The target was a bacterial protein containing a polymerase nucleotidyl transferase domain, and the sequence used may represent a single domain.

Target sequence: MSSVLQRRKAQQAELIALGRQFAERAKAALGAVTVWVYGSVARGDFNVWSDVDVLLVAARLPEDPLERFRLLIHLAPPGVEPKGYTEAEFRRFLQQRKAQVLAMLRPRILLVDDLHLEAQLSKAMDARP

Starting minibinder, 63 residues: MLEKLFEVFKEIAEKFPKSKSPKYIIARELYKEYEKLKGTSELPEFLKESAADIAEFLKSISI

In silico complex, binder last:
Amino acid sequence: MSSVLQRRKAQQAELIALGRQFAERAKAALGAVTVWVYGSVARGDFNVWSDVDVLLVAARLPEDPLERFRLLIHLAPPGVEPKGYTEAEFRRFLQQRKAQVLAMLRPRILLVDDLHLEAQLSKAMDARP
Amino acid sequence: MLEKLFEVFKEIAEKFPKSKSPKYIIARELYKEYEKLKGTSELPEFLKESAADIAEFLKSISI
């Protein structure tokens, strides 16, 4: 394996590790969670300036967008850009086959799946042409 | 209400000083000007001029 490819894989692993740190903090604060990495890190086309995009799903989150965002950035290590849905919101988005959500998570890297959402998401992905 | 918003902007500026995310760039720039102008007679006009940027930030964090 070339040294360039080895360094790219190591860089991706470091970015994924930041996402795992966020997932650990989220689980400690919120209980059962599902967390994915998406965006450029999941695709492998990240650059030196890329934040790690993470999606959190939890049973409960603040309904007010500013309060929700404040909670998420408080949990995020530097370099992690968090987004969060409640379990109810996420399940509704999958039932509706909301194109933005499906496209955002193709591809994705699963970090933790306490809510057992990966199988449901994968099924929704396979059903679209 | 605005105080809570600018506390969020402060946390973004401290935690993500180098991020190229458009919403973090907006938040950092707004926080920088707010800090210069808070407690001055120029603050109300700054807030009026910033309303579109604030609305854009709030839209970017909505579901």
């Amino acid at each position: 394996m070339s040294s360039v490819l080895q360094r790219r894989k190591a860089q991706q692993a470091e970015l994924i590790a930041l996402g795992r740190q966020f997932a650990e903090r989220a689980k400690a604060a919120l209980g059962a969670v599902t967390v994915w990495v998406y965006g450029s890190v999941a695709r492998g086309d990240f650059n030196v300036w890329s934040d790690v995009d993470v999606l959190l799903v939890a049973a409960r989150l603040p309904e007010d967008p500013l309060e929700r965002f404040r909670l998420l950035i408080h949990l995020a290590p530097p370099g992690v850009e968090p987004k969060g849905y409640t379990e109810a919101e996420f399940r509704r988005f999958l039932q509706q086959r909301k194109a933005q959500v499906l496209a955002m998570l193709r591809p994705r890297i699963l970090l933790v799946d306490d809510l057992h959402l990966e199988a449901q998401l994968s099924k929704a992905m396979d059903a679209r042409p | 209400m605005l105080e809570k918003l600018f506390e969020v902007f402060k946390e973004i500026a401290e935690k993500f000083p180098k991020s190229k995310s458009p919403k973090y760039i907006i938040a950092r720039e707004l926080y920088k000007e707010y800090e210069k102008l808070k407690g001055t007679s120029e603050l109300p006009e700054f807030l009026k001029e910033s309303a579109a940027d604030i609305a854009e930030f709030l839209k970017s964090i909505s579901i």

The site centred on a target helix bearing nonpolar P65, L66, F69 and I73 alongside charged E67 and R70. It extended over the A76–G79 loop, strand residues including E81, K83 and Y85, and a loop carrying W49 and D51. All structures and binding effects described here were inferred by computation, not observed.

## Mutant 1

K15V and I63L were combined. Binder K15 had hydrogen-bonded to the target backbone at I73, H74 and A76, while terminal I63 lay against target Y85, E89 and F93. In this mutant, predicted binding was roughly preserved. V15 lost the hydrogen bonds, whereas L63 kept its packing and binder E11 gained a salt bridge to target R70, possibly in compensation. The starting sequence remained the working design.

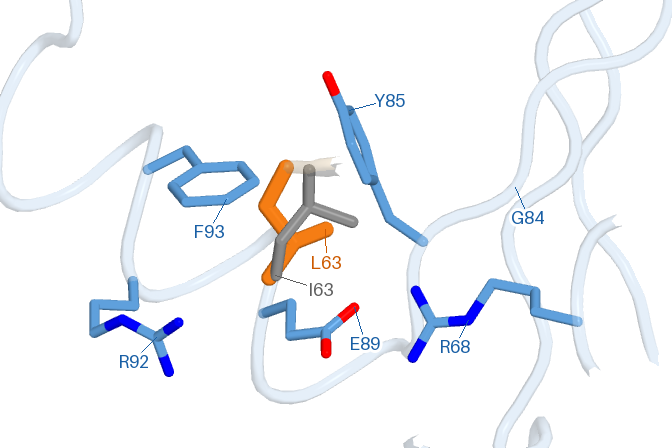
I63L near target Y85, E89 and F93, with the old side chain gray, the new one orange and target residues blue. In every panel, a dashed line is a polar contact in that particular model; the text follows the consensus of the predictions, so the two can differ.

## Mutant 2

S21T altered a loop serine hydrogen-bonded to target E81, and F57L a helix 3 ring resting on target F69. In the model, the pair appeared to compromise binding severely. T21 bonded to target D51 instead, and L57 made no lasting contact, perhaps because leucine lacked the reach of the ring.

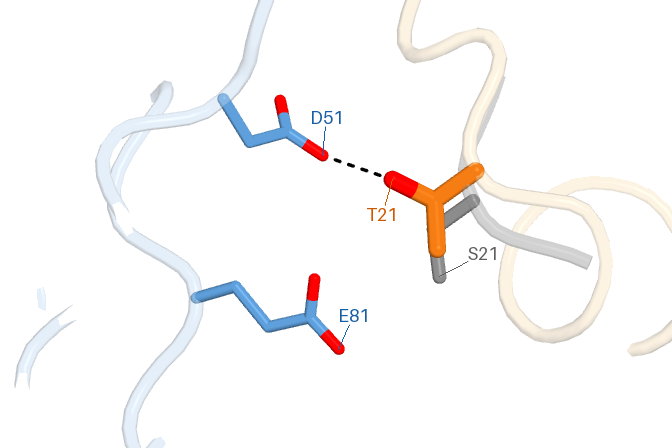
S21T beside target D51 and E81.

## Mutant 3

V8Q, S19R and S62F were introduced together. V8 in helix 1 had nestled among target L66, F69 and R70, S19 had bonded to target D51, and S62 had grazed target P65 and K83. The substitutions left a much weaker predicted binder. R19 found the target backbone and F62 met target P65, but Q8 only skimmed its patch, suggesting that a polar amide suited this largely nonpolar surface poorly.

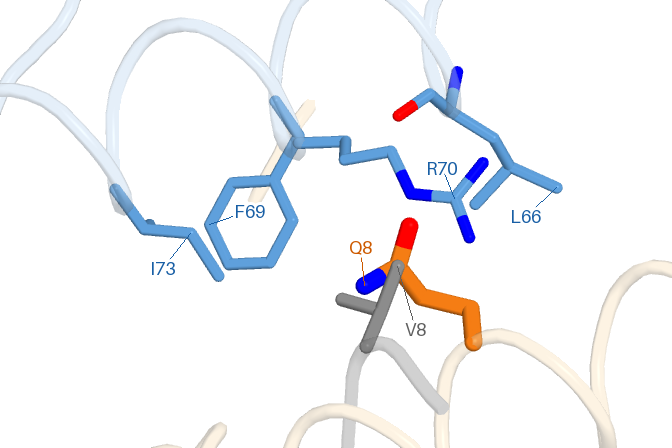
V8Q among target L66, F69, R70 and I73.

## Mutant 4

F16I changed a loop residue lying on target G79 and V80, and I61V shortened a helix 3 residue spanning target P65, L66 and F69. The computed call was far worse. I16 shifted to target D51, I73 and E81, while V61 retained only P65. Either loss of nonpolar bulk could have been responsible.

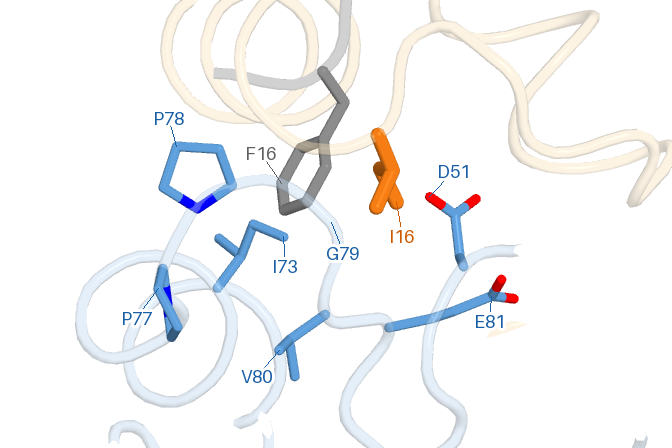
F16I near target D51, I73 and P77–E81.

## Mutant 5

K20W replaced a loop lysine that had only brushed target W49. Predicted affinity turned out much lower. The binder could no longer be placed reliably, so no contacts explained the result, although the rigid indole may have been difficult to accommodate.

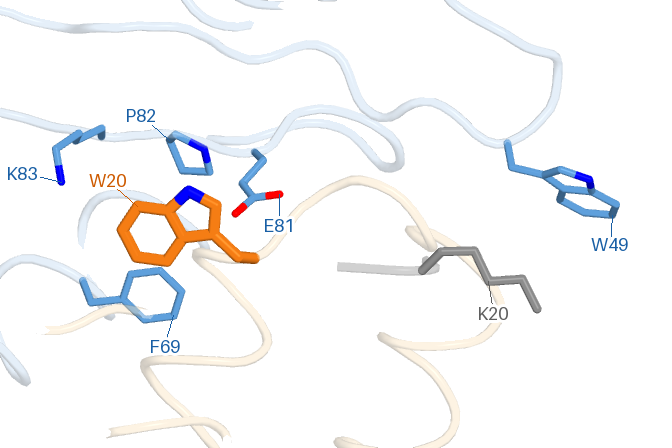
K20W laid onto the earlier design's pose, with target W49, F69 and E81–K83.

## Mutant 6

Y24F removed the hydroxyl from a helix 2 ring touching target F69 and E81, and I63Q replaced the terminal residue lying on target Y85, E89 and F93. Modelled target binding was enhanced. F24 kept both partners, whereas Q63 made only glancing contacts. Sparing a hydroxyl from partial burial may have helped, but the two effects were not separated. Both substitutions entered the working design.

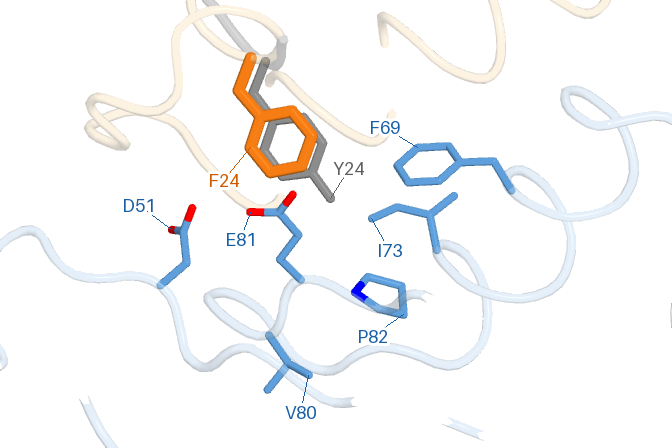
Y24F near target F69, I73 and E81.

## Mutant 7

I12V trimmed one carbon from a helix 1 residue touching target F69. By the calculation, it appeared to boost binding. V12 still met F69, while binder K4 gained packing against target L66 and binder E11 a salt bridge to target R70. The smaller side chain may have let the helix settle more favorably. I12V was carried forward.

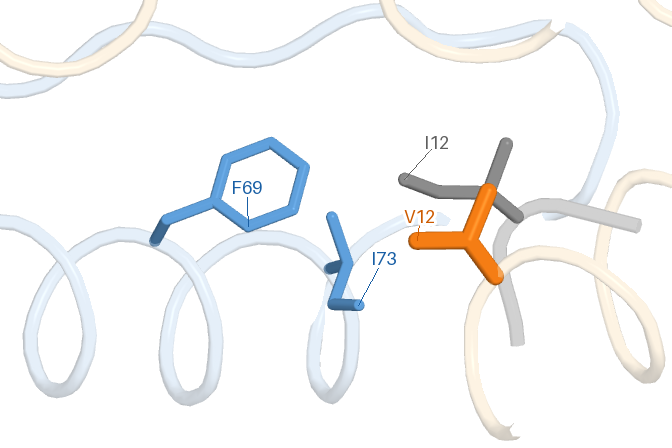
I12V beside target F69 and I73.

## Mutant 8

K20R, P44E and S60D were combined. K20 had grazed target W49 and D51, S60 had grazed target K83, and P44 had no persistent partner. The changes left a stronger predicted binder. R20 now lay against W49, while E44 and D60 gained no contacts. Guanidinium groups pair well with aromatic rings, a plausible explanation, although the two acids in helix 3 may also have contributed. All three joined the working design.

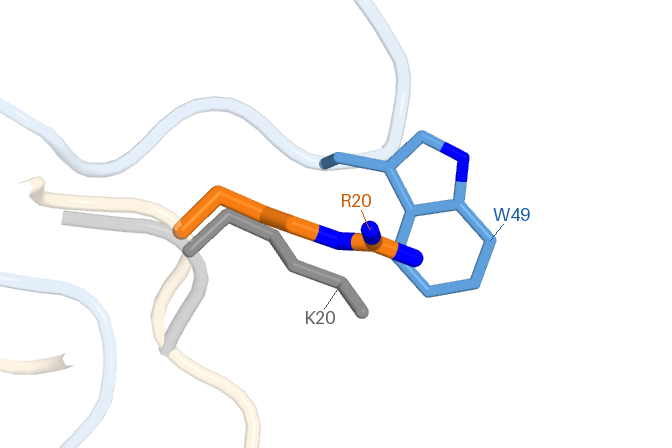
K20R beside target W49.

## Mutant 9

V8Y enlarged the valine among target L66, F69 and R70, and F24Y restored the hydroxyl to a ring now touching target F69, I73 and E81. The prediction was far worse. Y8 hydrogen-bonded to target E67 but lost F69, and binder E7 lost its salt bridge to R70. Y24 kept its partners, so crowding at position 8 was a plausible contributor.

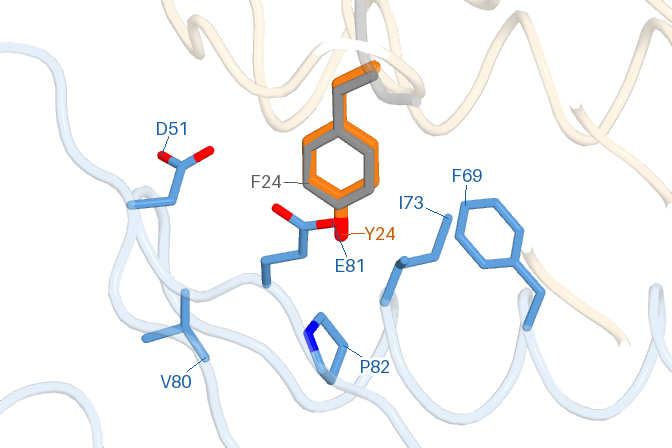
F24Y near target F69, I73 and E81.

## Mutant 10

E7D shortened the helix 1 glutamate that formed a salt bridge with target R70. Computed affinity turned out essentially unchanged. D7 scarcely reached R70, suggesting that this bridge was dispensable, perhaps because binder E11 also paired with that arginine. The working design kept E7.

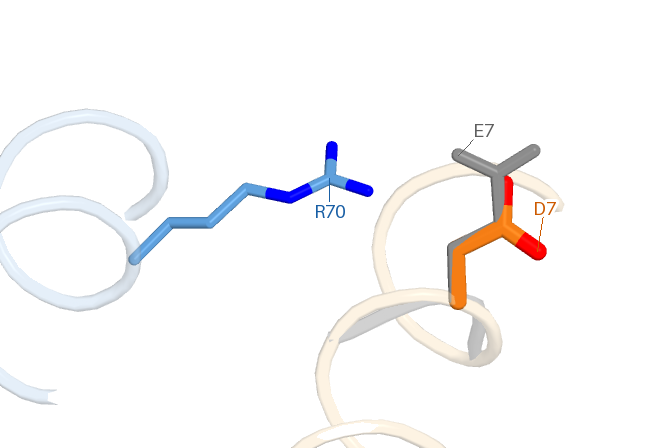
E7D beside target R70.

## Mutant 11

S19N replaced the serine bonded to target D51, and I61F the isoleucine spanning target P65, L66 and F69. Predicted target binding was greatly diminished. N19 bonded to the target backbone at G79 and V80, while F61 lost L66. The new hydrogen bonds may not have offset a poorer nonpolar fit.

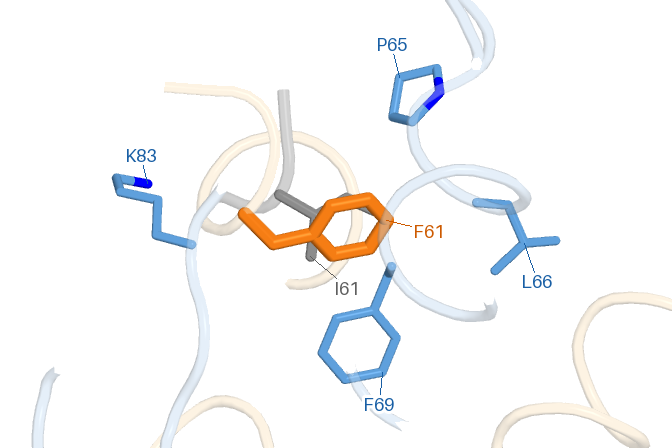
I61F near target P65, L66, F69 and K83.

## Mutant 12

K4W, E7Y and R20A removed three charges. K4 and E7 had formed salt bridges with target E67 and R70, respectively, and R20 had rested on target W49. In the model, the set appeared to compromise binding heavily. W4 lay against target L66 and R70, but Y7 and A20 made only marginal contacts. The added rings apparently could not replace both bridges and the W49 packing.

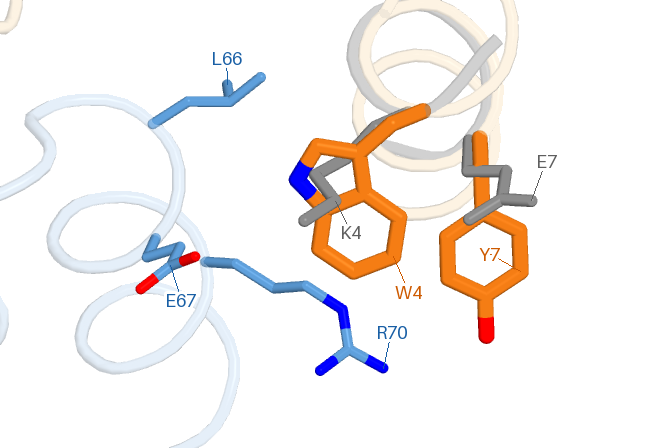
K4W and E7Y near target L66, E67 and R70.

## Mutant 13

R20K, F24Y and Q63I restored three starting residues. R20 had touched target W49, F24 had touched target F69, I73 and E81, and the Q63 backbone had bonded to target K83 and Y85. The reversions left a weaker predicted binder. K20 still met W49, but Y24 lost I73 and I63 lost the backbone bonds, pointing tentatively to the latter two positions.

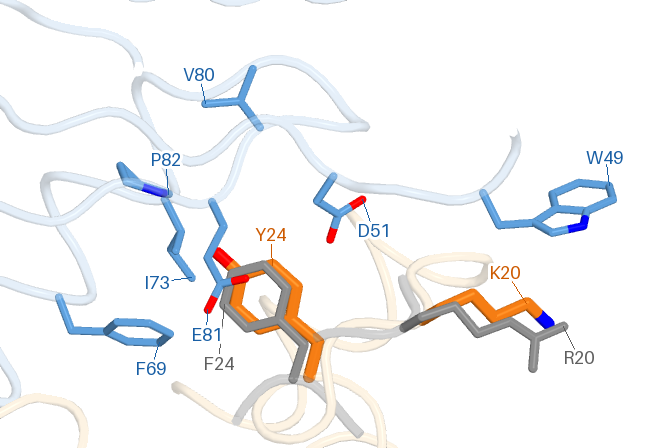
F24Y and R20K with target W49, F69, I73 and E81.

## Mutant 14

L5E, E11Q and I61A were combined. L5 had touched target L66, E11 had paired with target R70, and I61 had covered target P65, L66 and F69. The computed call was worse. E5 stayed against L66, Q11 lost the salt bridge, A61 retained only F69, and binder K4 disengaged from target L66 and E67. An acid beside leucine, lost charge pairs and reduced packing could each have contributed.

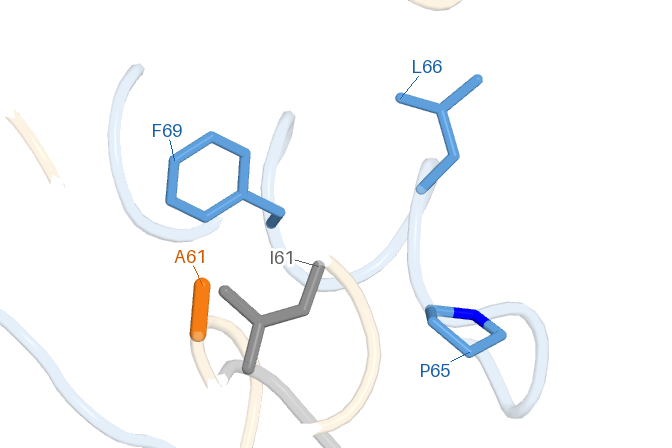
I61A beside target P65, L66 and F69.

## Mutant 15

K15P, F24A and F57M replaced the lysine bonded to the target backbone at I73, H74 and A76 and two rings touching target F69. Predicted affinity turned out far lower. No dependable binding arrangement emerged, leaving the new contacts unknown. Proline may have distorted helix 1, and removing both rings may have eroded the nonpolar face.

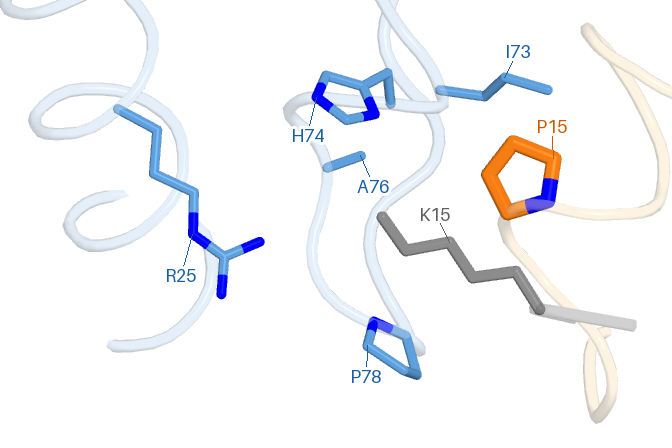
K15P laid onto the earlier design's pose, with target R25, I73, H74, A76 and P78.

## Mutant 16

I61M alone changed the residue spanning target P65, L66 and F69. Modelled target binding was sharply diminished. M61 kept all three partners, although binder F24 lost target I73. The contacts hardly explained so large an effect, but isoleucine's particular size and branched shape may have mattered.

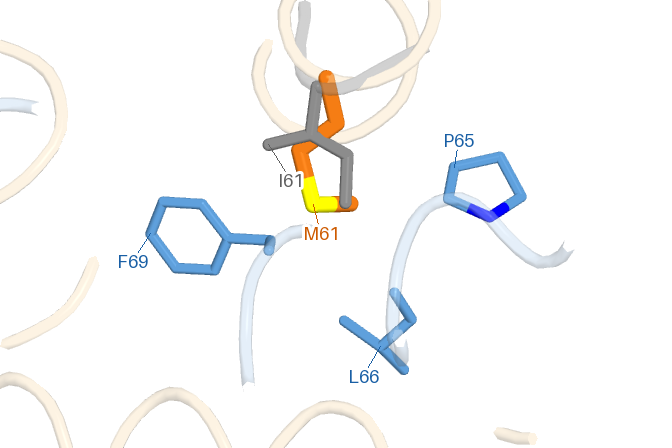
I61M beside target P65, L66 and F69.

## Mutant 17

F24Y and Q63I were made with R20 retained. F24 had met target F69, I73 and E81, and the Q63 backbone had bonded to target K83 and Y85. By the calculation, the pair appeared to compromise binding. Y24 again lost I73, and I63 exchanged the hydrogen bonds for packing against target Y85 and F93. This agreed with mutant 6 without showing which position mattered more.

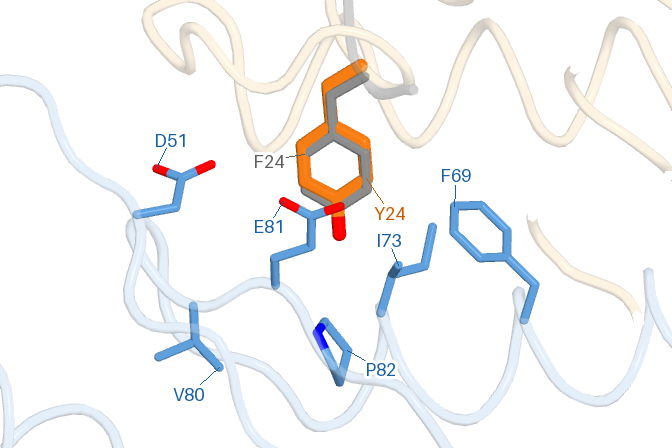
F24Y with target F69, I73 and V80–P82.

## Mutant 18

K23F replaced a helix 2 lysine that lay on target F69 and paired with target E81, and Q63K changed the terminal residue bonded to target K83 and Y85. The result was a much weaker predicted binder. F23 had no lasting contact, K63 kept the K83 bond and touched target Q100, and binder F24 lost target I73. A phenyl ring probably could not reproduce lysine's combination of nonpolar stem and charged tip.

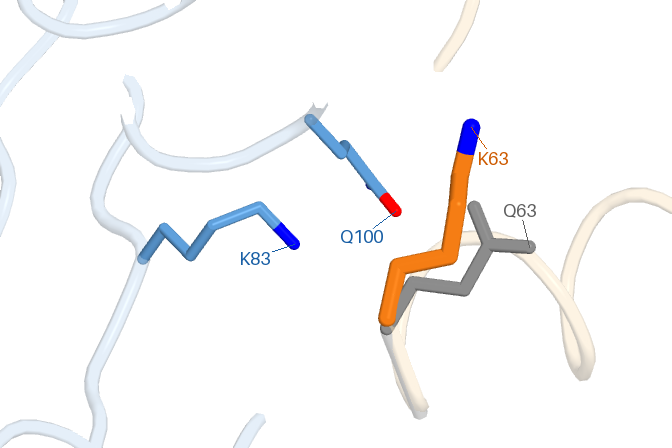
Q63K beside target K83 and Q100.

## Mutant 19

F24N exchanged the ring touching target F69, I73 and E81 for a small amide. The prediction was worse. N24 hydrogen-bonded to target D51 and E81, while binder E11 lost its bridge to target R70. The new polar bonds apparently did not repay the lost aromatic packing.

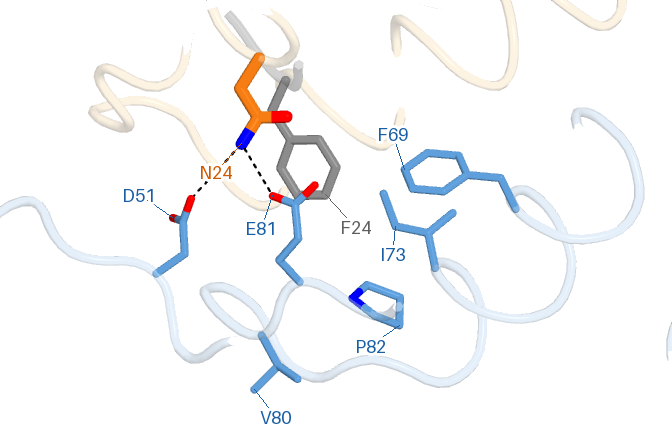
F24N near target D51, F69, I73 and E81.

## Final design and target preferences

The best design was mutant 8, which carried I12V, K20R, Y24F, P44E, S60D and I63Q. It was predicted to bind far better than the starting design, with a confidently modelled interface.

Final sequence: MLEKLFEVFKEVAEKFPKSRSPKFIIARELYKEYEKLKGTSELEEFLKESAADIAEFLKDISQ

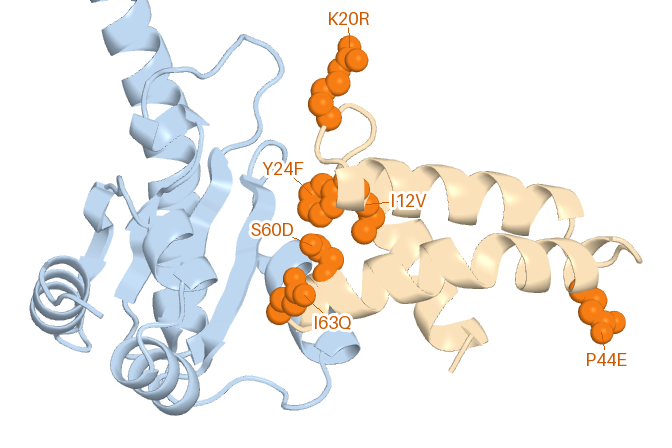
The final complex, with the target pale blue, the binder pale orange and side chains that differ from the start as orange spheres.

The predictions favored a closely fitted nonpolar face around target L66, F69 and I73, built from binder V8, V12, F24, F57 and I61. Single substitutions supported valine over isoleucine at 12, phenylalanine over asparagine at 24, and isoleucine over methionine at 61. Support for V8 and F57 came only from combined changes.

Around this face, the favored binder paired K4 with target E67, E11 with target R70 and K23 with target E81. It also placed R20 on target W49, small hydroxyl side chains at 19 and 21 against target D51 and E81, and glutamine at 63, although these contributions were not isolated. Shortening binder E7 was tolerated. The predictions argued against tryptophan at binder position 20 and any tested replacement of I61 and, less directly, against polar or bulky residues at 8, tyrosine at 24 and loss of the positive charge at 23.